# Changes to an antibody Fv directed at a stage 0 sporulation protein A homolog

Target, stage 0 sporulation protein A homolog from Bacillota (possibly a single domain): MEVIYSILFVDDEINVLNSLKRGVREESYKTFFALSGKEALEILEREEINVIITDAGMPEMNGLTLLNIVKKKYPHIVRMMLSGDSGMPQIGDSIKIGDVFKVINKPWKLEDELKVSIKEAIKYYKQQIK

Starting Fv, numbered sequentially along its heavy (H:) and light (L:) chains, with target residues left unprefixed: VH: EVQLVESGGGLVKPGGSLKLSCAASGFDFDDYTMSWVRQTPEKRLEWVATINDDGNPTYYPDSVKGRFTISRDNAKNSLYLQMSSLRSEDTAMYYCARQLLMPLGSYLMDYWGQGTSVTVSS VL: EIVLTQSPALMAASPGEKVTITCSVSLSGGPGLLFWYQQKSETSPKPWIYGADNRVSGVPVRFSGSGSGTSYSLTISSMEAEDAATYYCQQSQKYLMTFGGGTKLEIK

Modelled complex:
């Protein structure tokens, strides 16, 4: 039986989510999209998600806050962050091993960075559940 | 238990060629990225090549790019390093290593073989 | 290009002494984790510590790691004879892997 992995993208900018949806439509994994941390948490309550990829700078619930909740509630979900040049990513000194699998800096290259990182995240997920 | 056994080392003259092999057992070889790492007579460790689990992509440092080719045969649980245009600075113990994917886009070499010695000398 | 500089290259410690070895990373390093390997004479390197404070299974609790950014250290709280070995730091960025020059630790 072929396992189909599910990826959740979280970003408060609809144009980013639409670009992501177009970019990954030919991939073998199932994709979900949320416009906020709150919507992402609602999706996690009802869907089996293997990888979550969130924007760092979101209103009300920023990406790091979202990922800390996911780490506590869904420890096997692989957590990734997209970091813009919005000035203050809290990633370097404040990110410890186990908090975030990977940080991708915006802007990214679809084939060279995002798709490769998603494949790595799925491989890491499989490594964790063995 | 994970085992990696290298072979094919020896004495070769500058400009010559040599093919190293690594036999893997005790794990699902085709699920792992593999690397070659060498240790010079001065005891420095130098990464030499990496190959993804399905054979692509491959990666090399500039020092060996164009001269060394990493390959694998997943049906035989075997990893290879074809070396050509060998130089005296390629003299080293060559290790086969299994990569473990770690957070932050990092790679740990969690199992190493015992190594095979390559000497490039006139 | 990332360069890892270990210090000291060689040191000796008596049983019970605290040992600290360092690894400096050029150009603030990438966001990747720093790894430590132990290599004893006539054997291949073994993974030892990863990240700031994570020991590989079986590594004695007297070993710890610390640091971030460009400066990292490995500490042995109380030296034992079996700890005599060469220690290497390593970091990867994307597909590039770089090792430090090694620190040979001897027992007095």
């Amino acid at each position: 039986m072929e396992v189909i992995y599910s990826i959740l993208f979280v970003d408060d900018e609809i144009n980013v989510l639409n670009s992501l949806k177009r970019g990954v439509r030919e991939e073998s994994y199932k994709t979900f999209f949320a416009l906020s941390g709150k919507e992402a948490l609602e999706i996690l309550e009802r869907e089996e998600i293997n990888v979550i990829i969130t924007d760092a700078g979101m209103p009300e619930m920023n990406g790091l806050t979202l990922l800390n909740i996911v780490k506590k509630k869904y420890p096997h979900i692989v957590r990734m962050m997209l970091s813009g040049d919005s000035g203050m990513p809290q990633i370097g000194d404040s990110i410890k091993i186990g908090d975030v699998f990977k940080v991708i800096n915006k802007p990214w290259k679809l084939e060279d960075e995002l798709k490769v990182s998603i494949k790595e995240a799925i491989k890491y997920y499989k490594q964790q559940i063995k | 238990e994970v085992q990696l056994v290298e072979s094919g080392g020896g004495l070769v003259k500058p400009g010559g060629s040599l093919k190293l092999s690594c036999a893997a057992s005790g794990f699902d070889f085709d699920d792992y990225t593999m690397s070659w790492v060498r240790q010079t007579p001065e005891k420095r460790l130098e990464w030499v090549a990496t190959i993804n689990d399905d054979g692509n992509p491959t990666y090399y440092p500039d020092s060996v790019k164009g001269r060394f080719t990493i390959s694998r045969d997943n049906a035989k649980n075997s990893l290879y390093l074809q070396m050509s245009s060998l130089r005296s600075e390629d003299t080293a113990m060559y290790y086969c290593a299994r990569q473990l994917l770690m957070p932050l886009g990092s790679y740990l070499m969690d199992y190493w073989g015992q190594g095979t010695s390559v000497t490039v000398s006139s | 290009e990332i360069v890892l500089t270990q210090s000291p290259a060689l040191m000796a410690a008596s049983p019970g002494e605290k040992v600290t070895i360092t690894c400096s990373v050029s150009l603030s390093g990438g966001p990747g984790l720093l790894f430590w390997y132990q290599q004893k004479s006539e054997t291949s390197p073994k993974p030892w510590i990863y990240g700031a404070d994570n020991r590989v299974s079986g590594v004695p609790v007297r070993f710890s790691g610390s640091g971030s950014g460009t400066s990292y250290s490995l500490t042995i709280s109380s030296m034992e004879a079996e700890d005599a070995a060469t220690y290497y730091c390593q970091q990867s960025q994307k597909y590039l892997m770089t090792f430090g020059g090694g620190t040979k630790l001897e027992i007095k």

However plausible they seem, all structures and binding effects described here are computed, not measured.

1. The starting Fv is altered by changing H:leucine 100 to serine, and its predicted grip on the target is greatly loosened. H:Leu100 rests against Gln127, whereas the mutant cannot be placed reliably on the target. A long side chain may be needed here to support the third heavy-chain binding loop, CDR-H3. The starting design remains the running best.

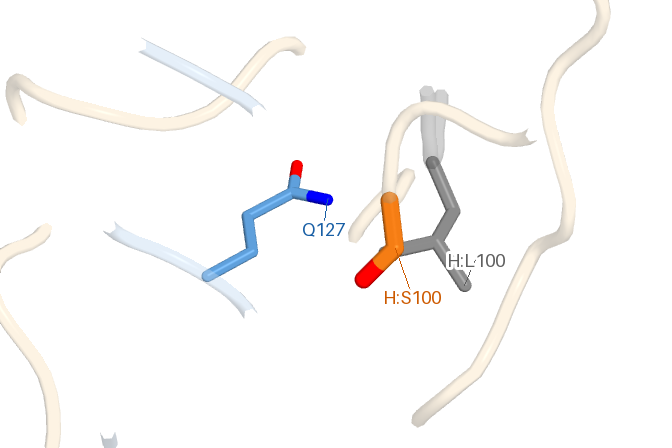
H:leucine 100 to serine near Gln127, with the old side chain in gray, the new one in orange and the target residue in blue. The close-ups each come from a single predicted structure, whose polar contacts are dashed; some don't hold up in repeat predictions, and the text doesn't count them.

2. Given H:threonine 33 to aspartate, the mutant is expected to surpass the running best in binding. In CDR-H1, H:Thr33 only grazes Lys123, while H:Asp33 forms a salt bridge with it. The charge pairing appears to outweigh the packing lost between H:Leu101 and Tyr124 and between framework residue L:Tyr50 and Ile97. The change is carried forward.

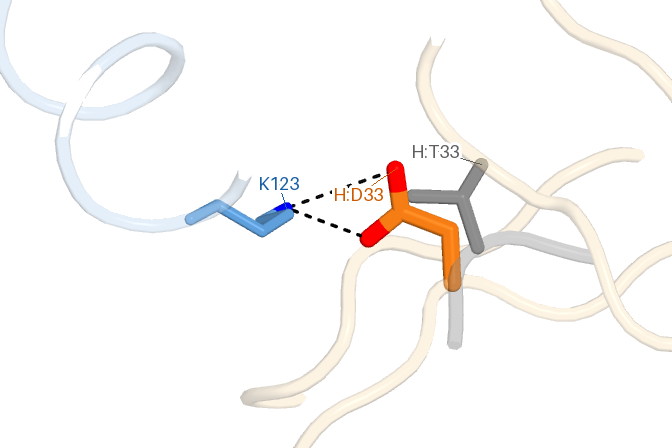
H:threonine 33 to aspartate, beside Lys123.

3. In the mutant combining H:aspartate 53 to proline, H:leucine 100 to phenylalanine and H:leucine 101 to methionine, the modelled hold on the target is weaker. Proline removes the salt bridge from CDR-H2 to Lys123. H:Phe100 and H:Met101 preserve the leucines' contacts, and the methionine also reaches Tyr124. The lost charge is a plausible cause, but no change is isolated, and none is kept.

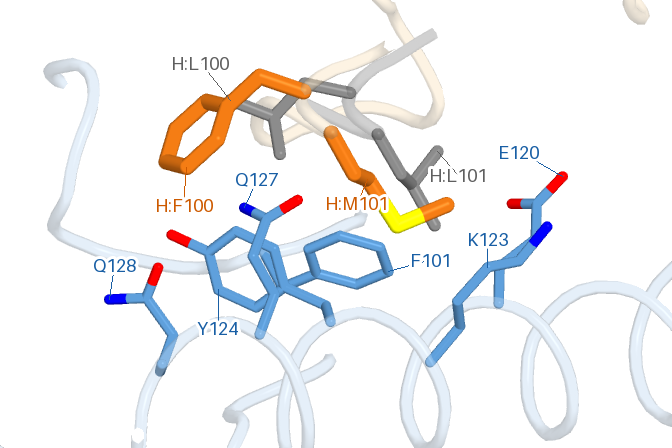
H:leucine 100 to phenylalanine and H:leucine 101 to methionine, with Phe101, Glu120, Lys123, Tyr124 and Gln127.

4. With H:glycine 105 changed to serine, interaction with the target is predicted to be favoured. The CDR-H3 glycine has no persistent contact, whereas H:Ser105 hydrogen-bonds to Lys102 and Glu120. A hydroxyl can both accept and donate a hydrogen bond, which probably suits this oppositely charged pair. L:Tyr50 also regains Ile97, and the mutant becomes the running best.

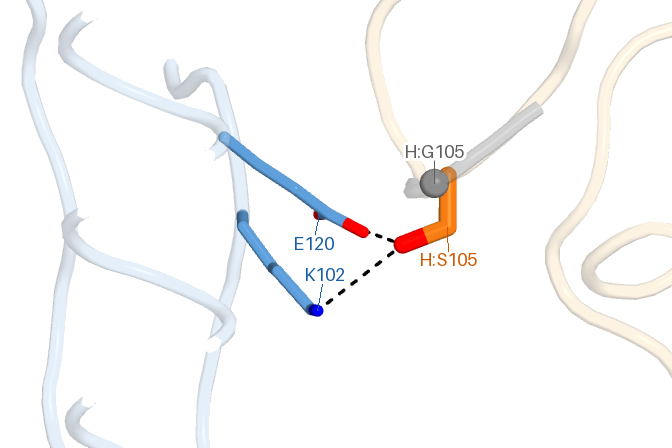
H:glycine 105 to serine, with Lys102 and Glu120.

5. The binder is altered by H:aspartate 33 to glycine, H:serine 105 to glycine and L:leucine 33 to tyrosine. Its computed grip is much loosened. The glycines remove the side chains that engage Lys123, Lys102 and Glu120, while tyrosine enlarges the CDR-L1 residue lying against Ile97. No dependable bound structure emerges, and the loss cannot be apportioned. All three changes are discarded.

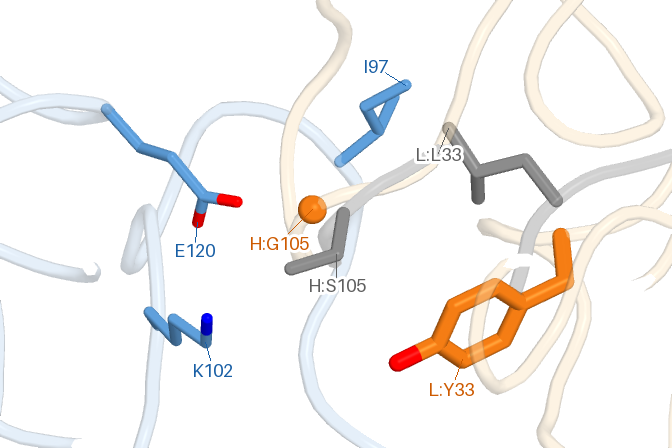
H:serine 105 to glycine and L:leucine 33 to tyrosine, with Ile97, Lys102 and Glu120.

6. Given H:proline 103 to methionine and H:serine 105 to asparagine, the mutant is expected to fall far short of the running best. H:Pro103 lies against Ile97, Phe101 and Tyr124, and H:Ser105 bonds to Lys102 and Glu120. Replacing a rigid ring and a small hydroxyl together may disturb the fit of CDR-H3, although the model is too uncertain to show new contacts. Neither change is kept.

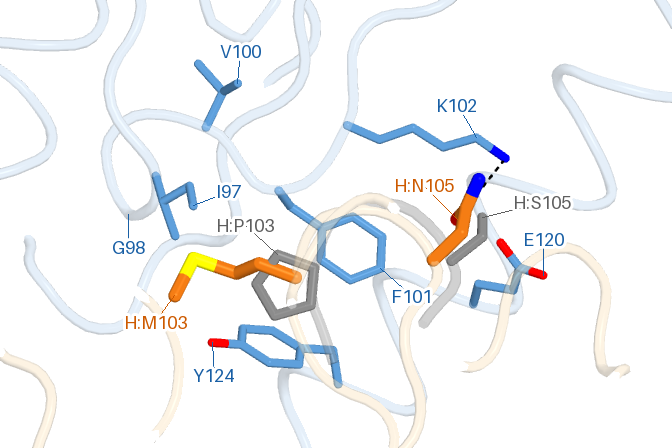
H:proline 103 to methionine and H:serine 105 to asparagine, with Ile97, Phe101, Lys102, Glu120 and Tyr124.

7. In the mutant with H:glutamine 99 to leucine and H:leucine 104 to glutamate, the predicted hold is stronger. Neither residue at H:99 makes lasting target contact. H:Glu104 keeps the leucine's backbone-to-backbone hydrogen bond with Phe101, adds packing against Ile91 and Lys102, and bonds to the Val103 backbone. These contacts suggest a role for glutamate, but the two CDR-H3 changes are not separated. Both are carried forward.

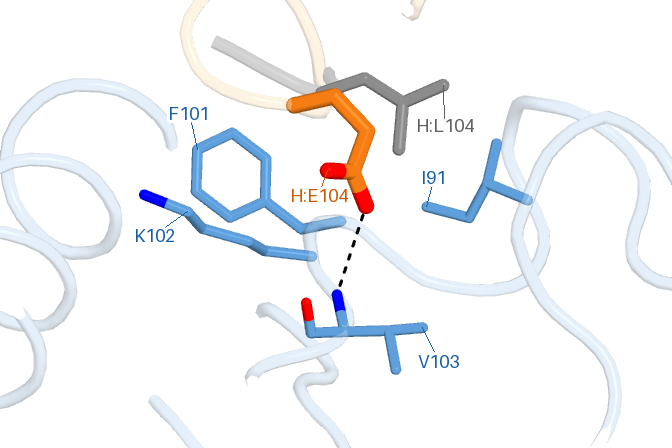
H:leucine 104 to glutamate, with Ile91, Phe101, Lys102 and Val103.

8. With H:aspartate 31 changed to tyrosine, interaction is predicted to be disfavoured. This CDR-H1 position trades a salt bridge with Lys130 for packing against Lys126 and Lys130. H:Tyr32 gains contact with Gln127, while H:Pro103 loses Tyr124. In this background, the added packing apparently does not repay the losses, and the running best stands.

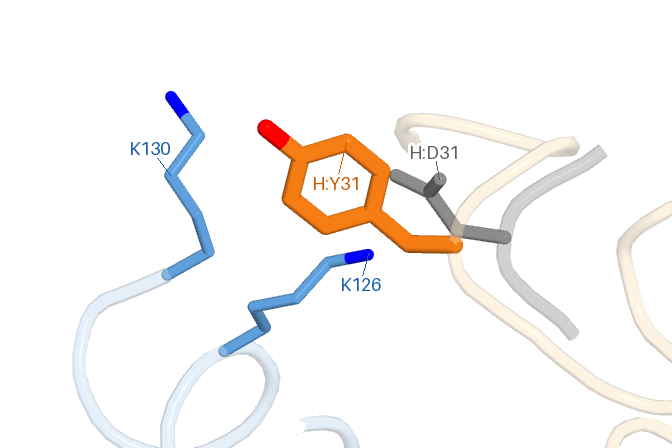
H:aspartate 31 to tyrosine, beside Lys126 and Lys130.

9. The binder is altered by H:serine 105 to asparagine, which loosens its modelled grip. H:Asn105 retains the hydrogen bond to Lys102 but not that to Glu120, and both H:Pro103 and L:Tyr50 lose Ile97. The larger amide probably fits less well than the hydroxyl and shifts the loop. Serine is retained.

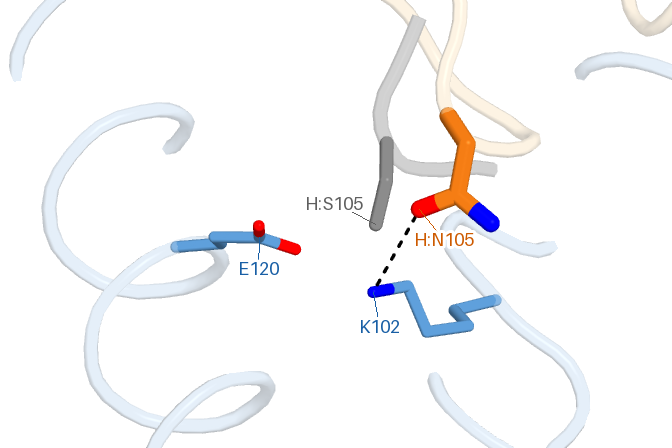
H:serine 105 to asparagine, with Lys102 and Glu120.

10. Given H:aspartate 31 to tyrosine and H:tyrosine 32 to phenylalanine, binding is expected to fall short of the running best. Packing against Lys126 and Lys130 again replaces the salt bridge. H:Phe32 meets Gln127, whereas H:Tyr32 only brushes Lys130, but H:Pro103 loses Ile97 and Tyr124. The gains in CDR-H1 may come at the expense of CDR-H3. Both changes are dropped.

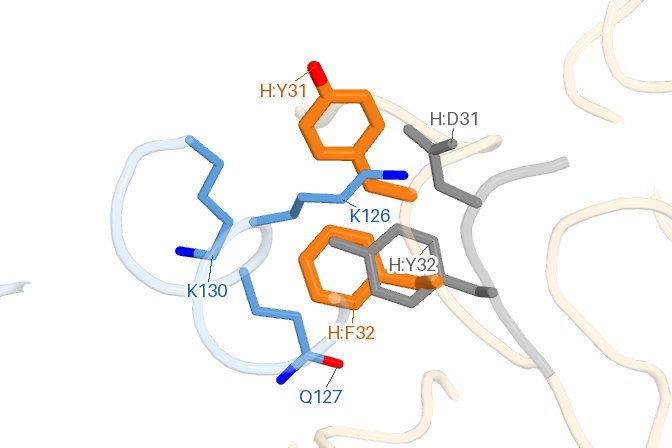
H:aspartate 31 to tyrosine and H:tyrosine 32 to phenylalanine, with Lys126, Gln127 and Lys130.

11. In the mutant combining H:aspartate 31 to tyrosine, H:tyrosine 32 to phenylalanine and H:methionine 102 to leucine, the computed hold is weaker. H:Tyr31 now lies against Lys126 alone, and H:Phe32 against Gln127. H:Leu102, like the methionine, only skims Phe101 and Tyr124, so it seems to offer nothing in return for the lost Lys130 salt bridge. The running best is unchanged.

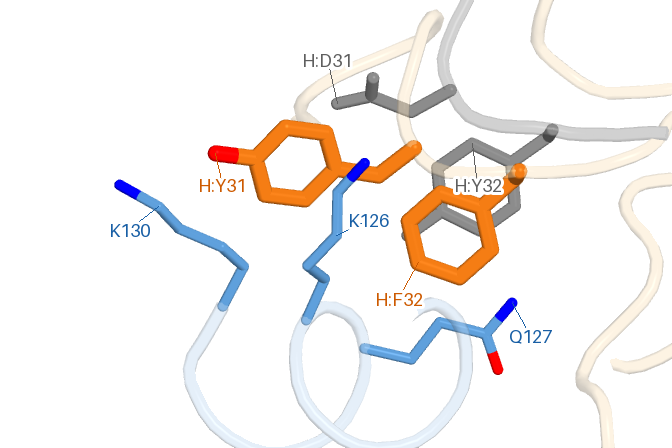
H:aspartate 31 to tyrosine and H:tyrosine 32 to phenylalanine in the triple mutant, near Lys126, Gln127 and Lys130.

12. With H:proline 103 changed to leucine, interaction is expected to be disfavoured. Leucine contacts Ile97, Phe101 and Tyr124 just as proline does, although L:Tyr50 loses Ile97. The contacts explain little here, and proline's restraint of the backbone may matter beyond its hydrophobic surface. Proline stays.

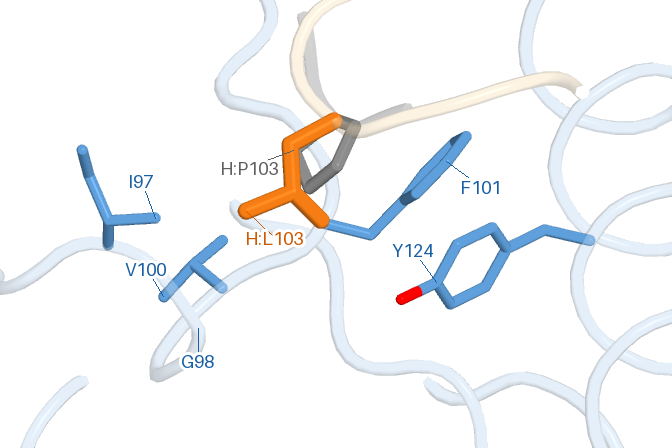
H:proline 103 to leucine, with Ile97, Val100, Phe101 and Tyr124.

13. The binder is altered by L:leucine 33 to valine, and its predicted grip stays about as it was. Either side chain rests against Ile97, suggesting that this hydrophobic contact tolerates a somewhat shorter aliphatic residue. The running best keeps leucine.

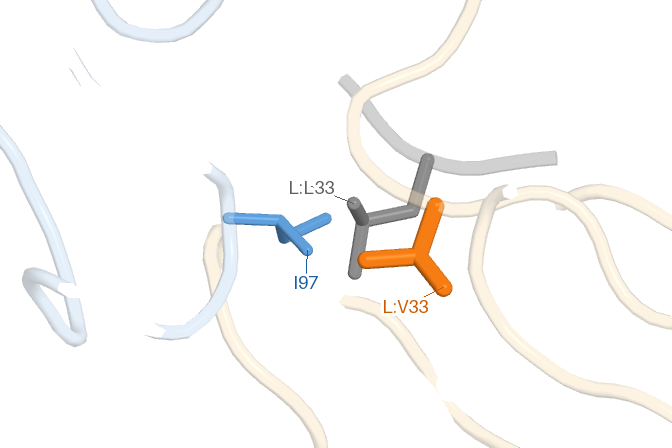
L:leucine 33 to valine, beside Ile97.

14. Given H:aspartate 31 to tyrosine, H:leucine 100 to lysine and H:leucine 101 to glutamine, the mutant is expected to surpass the running best. H:Tyr31 exchanges the salt bridge for packing against Lys126 and Lys130, this time with a backbone hydrogen bond to Gln127. H:Lys100 largely withdraws from Gln127, while H:Gln101 preserves the leucine's contacts. Lys123 gains packing from H:Asp33 and a hydrogen bond from L:Tyr95 in CDR-L3. H:Tyr32 meets Gln127, and H:Pro103 loses Tyr124. Because H:Tyr31 alone is unfavourable, the gain probably depends on one or both CDR-H3 changes. All three are carried forward.

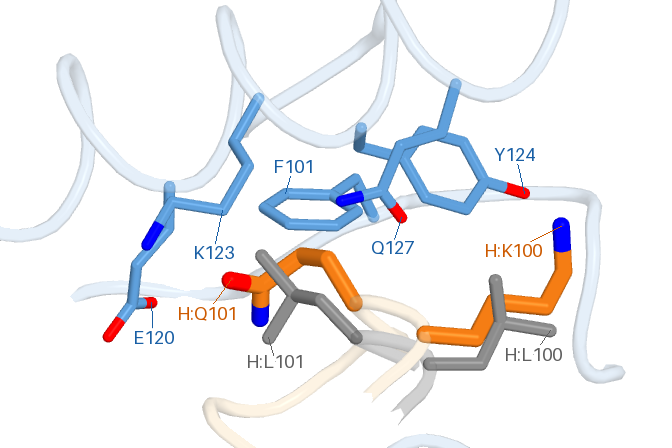
H:leucine 100 to lysine and H:leucine 101 to glutamine, with Phe101, Glu120, Lys123, Tyr124 and Gln127.

15. In the H:aspartate 33 to glutamine mutant, the modelled hold is far weaker. The neutral glutamine scarcely reaches Lys123, giving up both packing and the salt bridge, and L:Tyr95 loses its bond to that lysine. H:Asp53 pairs with Lys123 instead without rescuing the result, which suggests that the placement of the charge matters. Aspartate is retained.

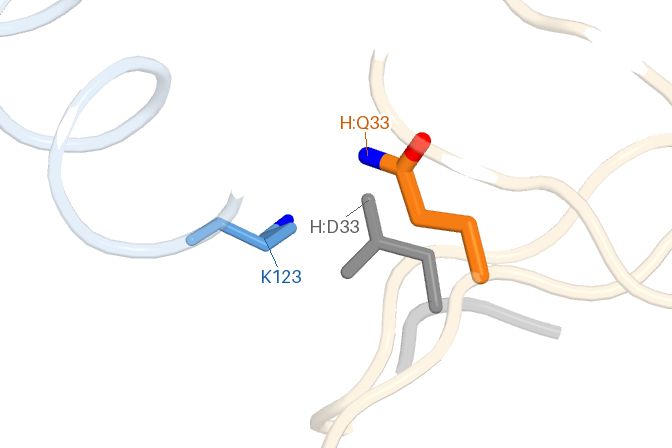
H:aspartate 33 to glutamine, beside Lys123.

The best design overall is mutant 14, which is predicted to bind far better than the starting Fv. It carries H:Tyr31, H:Asp33, H:Leu99, H:Lys100, H:Gln101, H:Glu104 and H:Ser105, with an unchanged light chain, and its interface is modelled with confidence.

Final sequence: VH: EVQLVESGGGLVKPGGSLKLSCAASGFDFDYYDMSWVRQTPEKRLEWVATINDDGNPTYYPDSVKGRFTISRDNAKNSLYLQMSSLRSEDTAMYYCARLKQMPESSYLMDYWGQGTSVTVSS VL: EIVLTQSPALMAASPGEKVTITCSVSLSGGPGLLFWYQQKSETSPKPWIYGADNRVSGVPVRFSGSGSGTSYSLTISSMEAEDAATYYCQQSQKYLMTFGGGTKLEIK

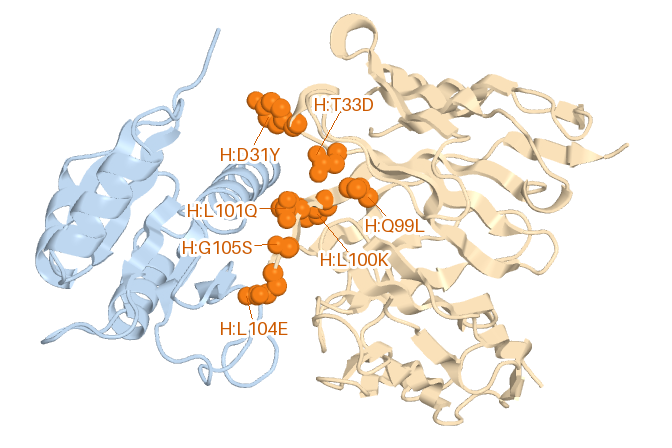
The final complex, with the target in pale blue, the binder in pale orange and side chains that differ from the start as orange spheres.

Along the target's lysine-rich helix, the predictions favour a short acidic side chain at H:33 to pair with Lys123, supported by L:Tyr95. H:Asn52 hydrogen-bonds to Lys119, and H:Asp28 forms a salt bridge with Lys130 just beyond the helix. At H:101, leucine, methionine and glutamine can all span Phe101, Glu120, Lys123 and Tyr124 while the backbone bonds to Gln127. Tyrosine at H:31 is favoured only in the combination with H:Lys100 and H:Gln101.

On the neighbouring loop and strand, the predictions favour proline at H:103 against Ile97 and Phe101, a small hydroxyl at H:105 for Lys102 and Glu120, and leucine or valine at L:33 against Ile97. H:Glu104, introduced together with H:Leu99, retains its Ile91 packing and its backbone bond to Phe101 in the final model. The predictions argue against a neutral residue at H:33, serine at H:100, a flexible replacement for H:Pro103, and glycine or asparagine at H:105.